Engineer: A mostly helical surface mixes greasy side chains with acids, amides and arginines, so a binder must cover the former without stranding the latter away from water. That is the site on this DUF768 domain-containing protein from an unclassified Bosea, and our binder is a nanobody.

Target: MSERGVAFVERWIAENISSEDFLEQGVDARFDIFTRSALAAARQSGIPEGEILEEFPDLSSRMAEAVQGAADNELRRQVENDD

Starting nanobody: QVQLVESGGGLVQPGGSLRLSCVASGFTSSNYMMNWFRQAPGKEREFVAGVFVGEDYYYYADSVKGRFTVSRDDAKNTVYLQMNSLKPEDTGVYYCKRHDFDTAESLWGQGTQVTVSS

Computed backbone of the complex, before any changes:
């Protein structure tokens, strides 16, 4: 288990994926692009790609979840602020 | 100094065309996305179209697919939104947003008004 690999990916997601990047329809090559960008950033920080992929065998699916989660959180926040 | 400046908005009749420009200055990265958003009065801002510049990959909301086209001129650091077959429901303030994957920074332009009306 790579605690630094998990921490890096989750931080990268928090910094680079936001609710306005949300797309609902179709196969979205953006998730593959997010995967490649995150792995490149990890490599520049000294974390080998294999270490991350051990923890995230399907990193693009994690990216898709992150986009959907950001959209869901934003909707919930907007409902709460409309009080 | 980093800046995004939209231009090209205006008043146009239904069925007409406009081309919006988003000029970026002060940026050094080639790994970014440039997205167009719009906001009509009384509505939330919505995604319209965009491009991952480093991957040359373009994407569109269903409501504009086939009518709007994103393009770019890298020598001028400009991304365009060509809007054809305009409808009254396309009325709103159009914003460009740039997200840089090397710095994790986002920047919004100030917007340009598009009005589609008889």
């Amino acid at each position: 288990m790579s605690e630094r690999g998990v921490a890096f990916v989750e931080r990268w997601i928090a910094e680079n994926i936001s609710s306005e990047d949300f797309l609902e329809q179709g196969v979205d090559a953006r998730f593959d692009i997010f995967t490649r960008s995150a792995l490149a950033a990890a490599r520049q920080s000294g974390i080998p790609e294999g270490e991350i992929l051990e923890e995230f065998p399907d990193l693009s699916s994690r990216m898709a979840e992150a986009v959907q989660g950001a959209a869901d959180n934003e909707l919930r926040r907007q409902v709460e602020n409309d009080d | 100094q980093v800046q995004l400046v939209e231009s090209g908005g205006g008043l146009v009749q239904p069925g007409g065309s406009l081309r919006l420009s988003c000029v970026a200055s002060g940026f050094t990265s080639s790994n970014y996305m440039m997205n167009w958003f719009r906001q009509a009065p009384g509505k939330e801002r919505e995604f319209v179209a965009g491009v991952f510049v480093g991957e040359d990959y373009y994407y569109y909301a269903d409501s504009v697919k086939g009518r709007f086209t994103v393009s770019r001129d890298d020598a001028k650091n400009t991304v365009y939104l060509q809007m054809n077959s305009l409808k009254p429901e396309d009325t709103g303030v159009y914003y460009c947003k740039r997200h840089d994957f090397d710095t994790a920074e986002s920047l919004w332009g100030q917007g340009t008004q598009v009005t589609v009306s008889s």

Analyst: Every structure and binding effect here is computed, not measured. Numbering runs sequentially along each chain, without an antibody scheme. Each trial is compared with the baseline, the best design so far.

Engineer: The binder's F101, in CDR3, rests against the target's W12, N16 and F34. Does F to Y at position 101 leave affinity intact?

Analyst: No, predicted affinity drops, and the complex has no reliable pose. The added hydroxyl may be awkward to bury beside the target's aromatic rings.

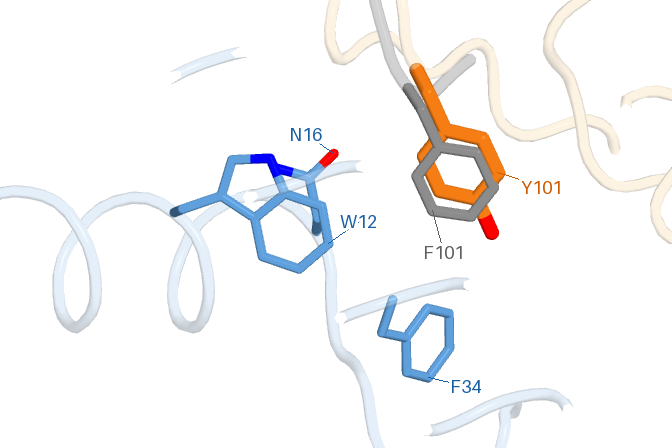
F to Y at position 101 is overlaid near W12, N16 and F34, with the old side chain gray, the new one orange and target residues blue, as in all close-ups. Here and below, any dashes link polar atoms that lie close in one sampled model; the description keeps to bonds found in a majority of the models.

Engineer: In CDR2, Y57 contacts the target's A29 and I33, and Y59 its L23 and R30. CDR3's K97 forms a salt bridge with target E20. Characterise Y to Q at position 57, Y to F at 59 and K to S at 97 together.

Analyst: Unfavourable: predicted binding suffers, and the placement is uncertain. Losing a ring or the charge pair could matter, but the mutations cannot be separated.

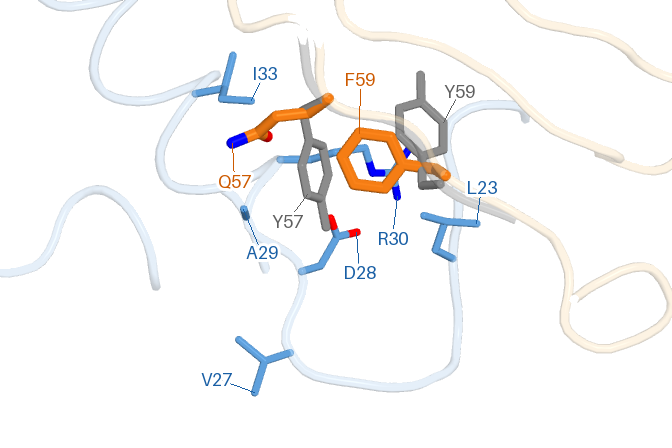
Y to Q at position 57 and Y to F at 59 are overlaid near the target's L23, A29, R30 and I33.

Engineer: CDR1's N31 grazes target S37, and CDR3's D100 grazes N16. What would you expect from N to S at position 31, D to T at 100 and F to L at 101, the ring beside W12?

Analyst: Expect weaker binding, with no dependable pose. Leucine lacks a flat aromatic face, a plausible cost, though the other mutations may contribute.

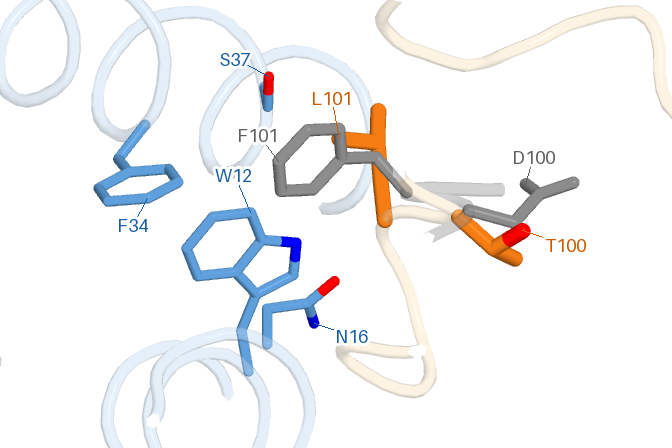
F to L at position 101 and D to T at 100 appear with the target's W12, N16, F34 and S37.

Engineer: CDR2's E55 lies against target I33 and pairs with R36. Does E to Q at position 55 preserve affinity?

Analyst: No, modelled affinity falls and the binder has no settled position. Glutamine keeps the shape but drops the charge, so this baseline may rely on the salt bridge.

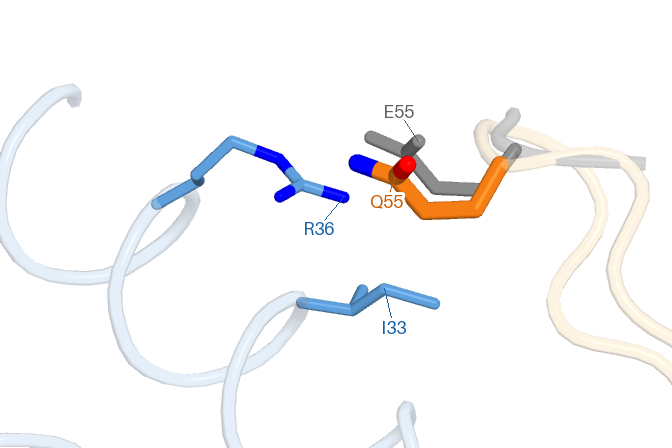
E to Q at position 55 is overlaid beside the target's I33 and R36.

Engineer: Return to the tyrosines over the target's L23, A29, R30 and I33, and the lysine at its E20. Characterise Y to G at position 57, Y to L at 59 and K to R at 97.

Analyst: Unfavourable: computed binding suffers, without a trustworthy pose. Arginine keeps the charge while both rings disappear, which suggests lost packing, though no single cause is isolated.

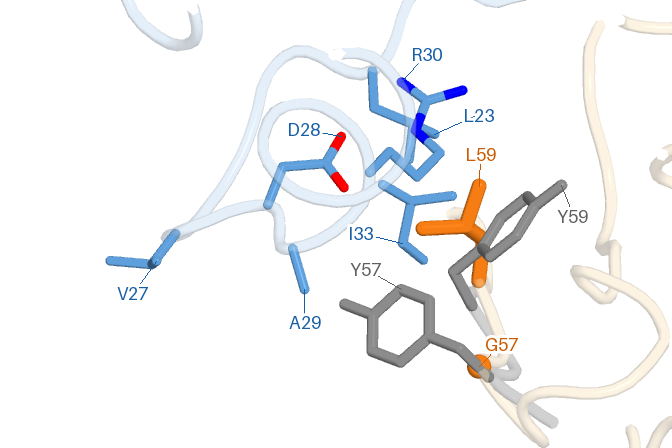
Y to G at position 57 and Y to L at 59 are overlaid near the target's L23, A29, R30 and I33.

Engineer: CDR3's H99 leans on target N16 and hydrogen-bonds to it. What would you expect from H to K at position 99?

Analyst: Likely weaker binding, with the predicted pose unresolved. On this baseline, a flexible lysine may not replace the ring's hydrogen bond.

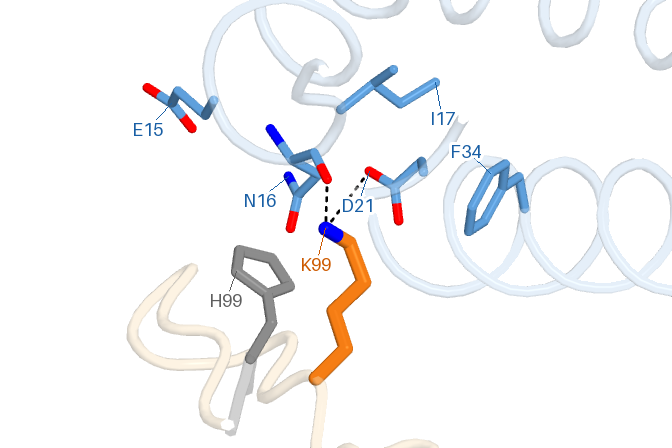
H to K at position 99 appears with the target's E15, N16 and D21.

Engineer: Does Y to N at position 57 alone, where the ring covers target A29 and I33, leave affinity intact?

Analyst: No, predicted affinity drops, and no convincing pose emerges. A short polar amide is probably a poor cover for those nonpolar side chains.

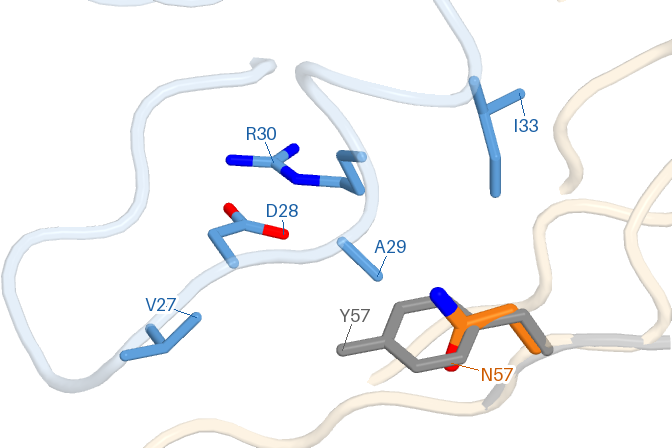
Y to N at position 57 is overlaid near the target's A29, R30 and I33.

Engineer: CDR2's F52 sits on target R30, I33 and F34. In CDR3, D100 skims N16 and A104 contacts E15. Characterise F to I at position 52, D to G at 100 and A to V at 104.

Analyst: Neutral: predicted binding is about the same, but the pose shifts. I52 meets target I33, R36 and S37, G100 brushes E15 and N16, and V104 has no stable partner. The binder's M33 gains target W12, F34 and S37, while its F37 loses E20 and its E55 loses I33 and the R36 salt bridge. Gains seem to offset losses, and the baseline stays.

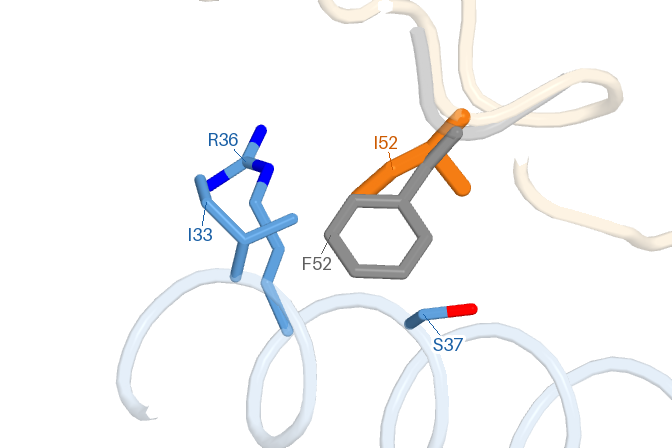
F to I at position 52 appears with the target's I33, R36 and S37, the old binder laid onto the new pose.

Engineer: CDR2's G54 has no lasting contact with the target. What would you expect from G to L at position 54?

Analyst: Expect much stronger binding; this becomes the baseline. L54 only brushes target R36, S37 and A40, but the binder's N31 now nestles against S37, hydrogen-bonding to its side chain and backbone. H99 loses its packing against N16. Since leucine touches so little, it may act by restricting a flexible loop and seating its neighbours.

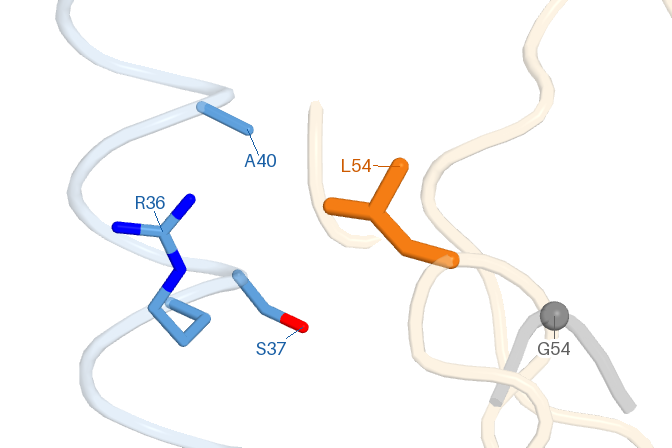
G to L at position 54 appears with the target's R36, S37 and A40.

Engineer: Now E55 contacts target I33 and pairs with R36, and H99 hydrogen-bonds to N16. F101 touches W12, N16, F34 and S37, with a backbone hydrogen bond to W12. Do E to Q at position 55, H to K at 99 and F to Y at 101 together leave affinity intact?

Analyst: Predicted affinity actually increases greatly, and all three carry forward. Q55 stays against I33 and R36, trading the salt bridge for hydrogen bonds to S37 and the I33 backbone. K99 lies along N16 and bonds to the E15 backbone. Y101 keeps its contacts except F34, and the binder's M33 loses target D21. Each mutation was unfavourable alone on the starting design, so they may depend on L54 or on each other.

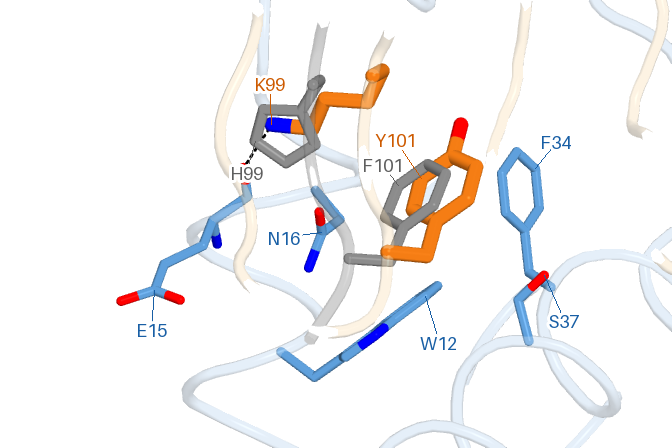
F to Y at position 101 and H to K at 99 appear with the target's W12, E15, N16, F34 and S37.

Engineer: Y101 rests on target W12, N16 and S37. Characterise Y to K at position 101.

Analyst: Strongly unfavourable: predicted binding suffers and the pose becomes unreliable. A charged, flexible chain probably cannot replace a ring beside tryptophan.

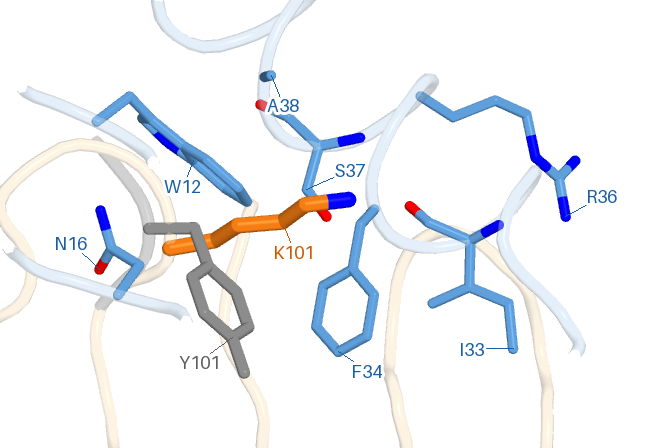
Y to K at position 101 is overlaid near the target's W12, N16, F34 and S37.

Engineer: CDR1's Y32 makes no consistent target contact. What would you expect from Y to F at position 32?

Analyst: Expect roughly unchanged binding. F32 also stays clear of the target, so the hydroxyl seems dispensable. The baseline keeps tyrosine.

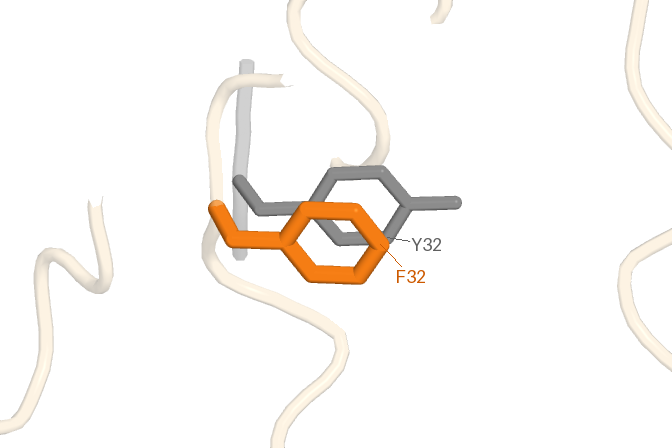
Y to F at position 32 is shown with no target residue close enough to draw.

Engineer: In this baseline, Y59 only skims the target's Q25 and G26. Does Y to N at position 59 preserve affinity?

Analyst: Yes, predicted affinity is essentially intact, though the mutation is not kept. N59 brushes Q25, and the binder's Y101 picks up target F34. The ring at 59 apparently contributes little in this pose.

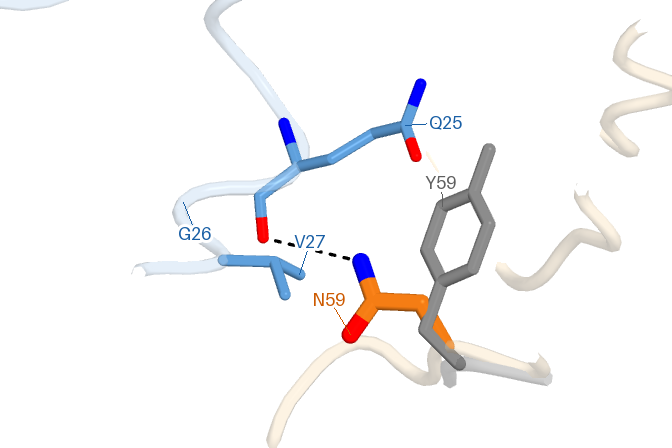
Y to N at position 59 appears with the target's Q25, G26 and V27.

Engineer: Q55 lies against target I33 and R36, bonding to S37 and the I33 backbone. Characterise Q to D at position 55.

Analyst: Very unfavourable: modelled binding suffers, with no credible pose. Despite the nearby arginine, aspartate may be too short to pack here as glutamate and glutamine do, and it cannot donate a hydrogen bond to a backbone carbonyl.

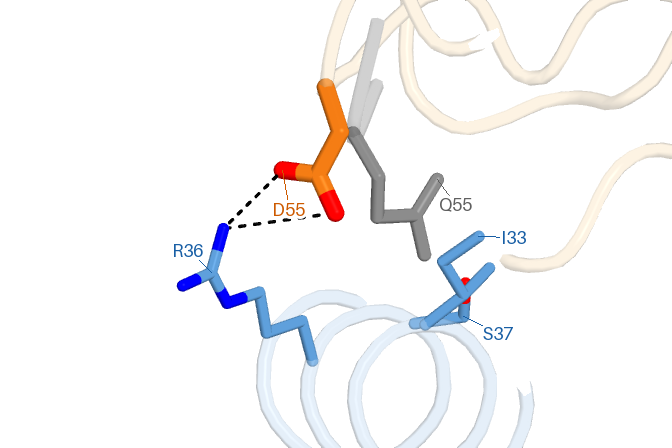
Q to D at position 55 appears with the target's I33, R36 and S37.

Engineer: Y57 now contacts target D28, R30 and I33, and hydrogen-bonds to D28. What would you expect from Y to W at position 57?

Analyst: Expect similar binding, so tyrosine stays. W57 gives up D28 but spreads across G26, A29, R30 and I33. Broader packing may repay the lost hydrogen bond, which fits a preference for a large ring.

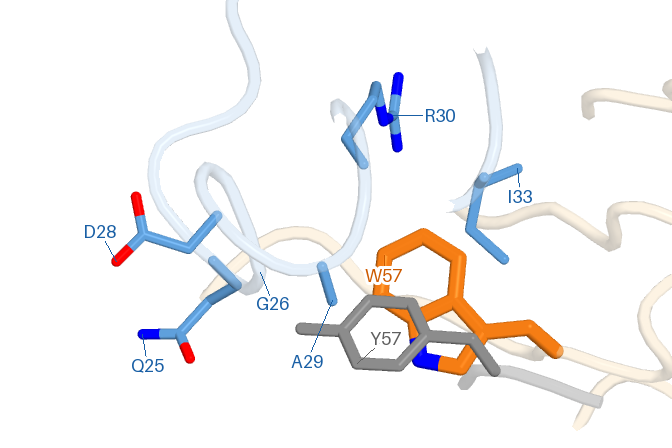
Y to W at position 57 appears with the target's G26, D28, A29, R30 and I33.

Engineer: Does Y to F at position 101, the ring against target W12, N16 and S37, leave affinity intact?

Analyst: Predicted affinity actually rises, giving a new baseline. F101 keeps those contacts and adds F34. The binder's M33 also gains F34, its F47 gains L23 and its F52 gains R30. N31 keeps only its backbone bond to S37, and Q55 loses its bond to the I33 backbone. Dropping the hydroxyl seems to tighten nonpolar packing, suggesting that the earlier triple mutation gained through Q55, K99 or both.

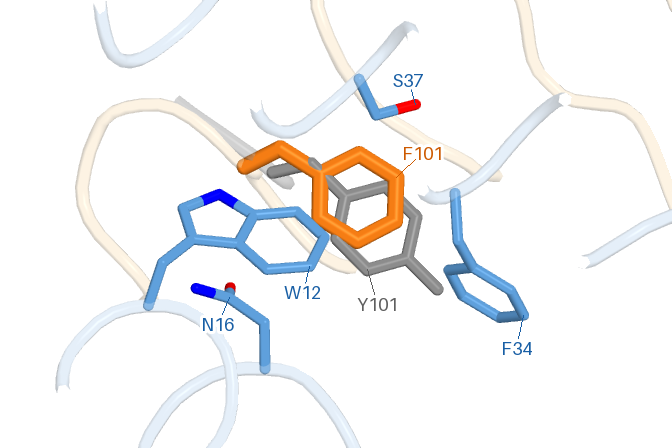
Y to F at position 101 appears with the target's W12, N16, F34 and S37.

Engineer: CDR1's S30 has no regular target partner. Characterise S to D at position 30.

Analyst: Neutral: computed binding is about the same, and serine stays. D30 finds no partner either, so its charge presumably faces water.

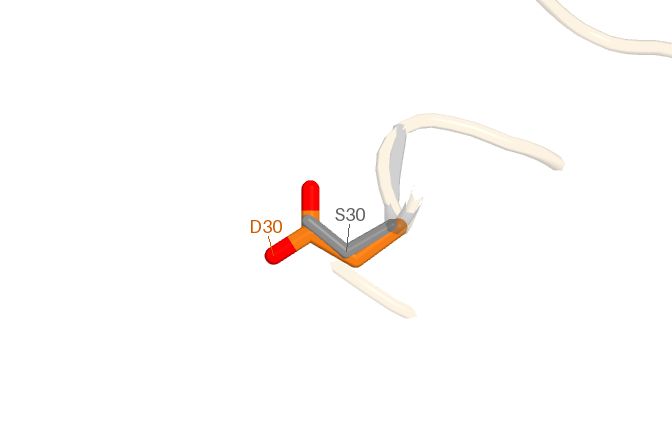
S to D at position 30 is shown with no target residue near enough to draw.

Engineer: In CDR3, K99 engages target E15 and N16, F101 covers W12, N16, F34 and S37, and D102 grazes A40, A41 and Q44. What would you expect from K to Y at position 99, F to T at 101 and D to M at 102?

Analyst: Expect far weaker binding and no well-defined pose. Losing the ring at 101 fits earlier declines, but the other mutations may share responsibility.

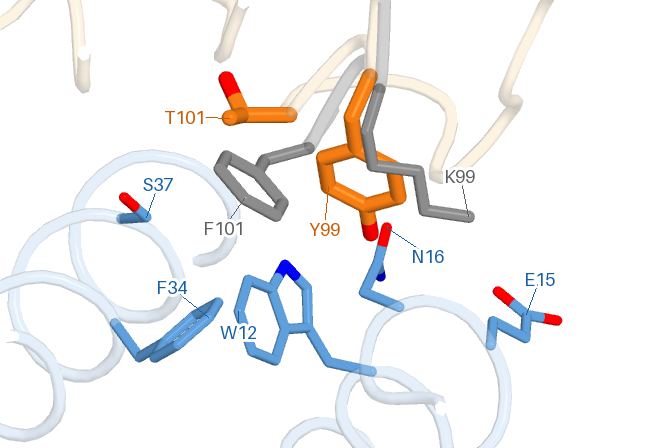
F to T at position 101 and K to Y at 99 are overlaid near the target's W12, E15, N16 and F34.

Engineer: Which design is best overall?

Analyst: The one with G to L at position 54, E to Q at 55 and H to K at 99. It is predicted to bind far better than the start, with a confidently modelled interface.

Its sequence: QVQLVESGGGLVQPGGSLRLSCVASGFTSSNYMMNWFRQAPGKEREFVAGVFVLQDYYYYADSVKGRFTVSRDDAKNTVYLQMNSLKPEDTGVYYCKRKDFDTAESLWGQGTQVTVSS

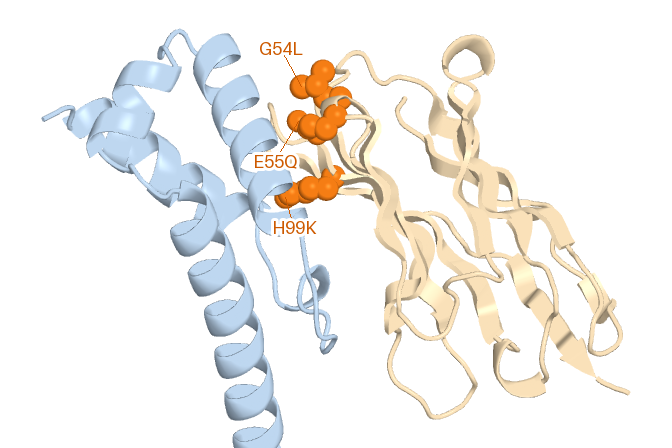
The final complex shows the target in pale blue, the binder in pale orange and side chains differing from the start as orange spheres.

Engineer: What does this target want from a binder?

Analyst: The predictions favour phenylalanine at binder position 101, against target W12 and F34, and a large aromatic at 57, over I33. They favour leucine over glycine at 54 and, with it, glutamine at 55 beside I33 and R36, paired with lysine at 99 reaching the E15 backbone.

The binder's M33 and F52 complete the cover over target F34, while its F37, K97 and W108 surround E20, though none is tested alone. Binder positions 30, 32 and 59 tolerate the single mutations tried. The predictions argue against removing the ring at 101, a small polar residue at 57, aspartate at 55, and introducing Q55 or K99 singly into the starting design.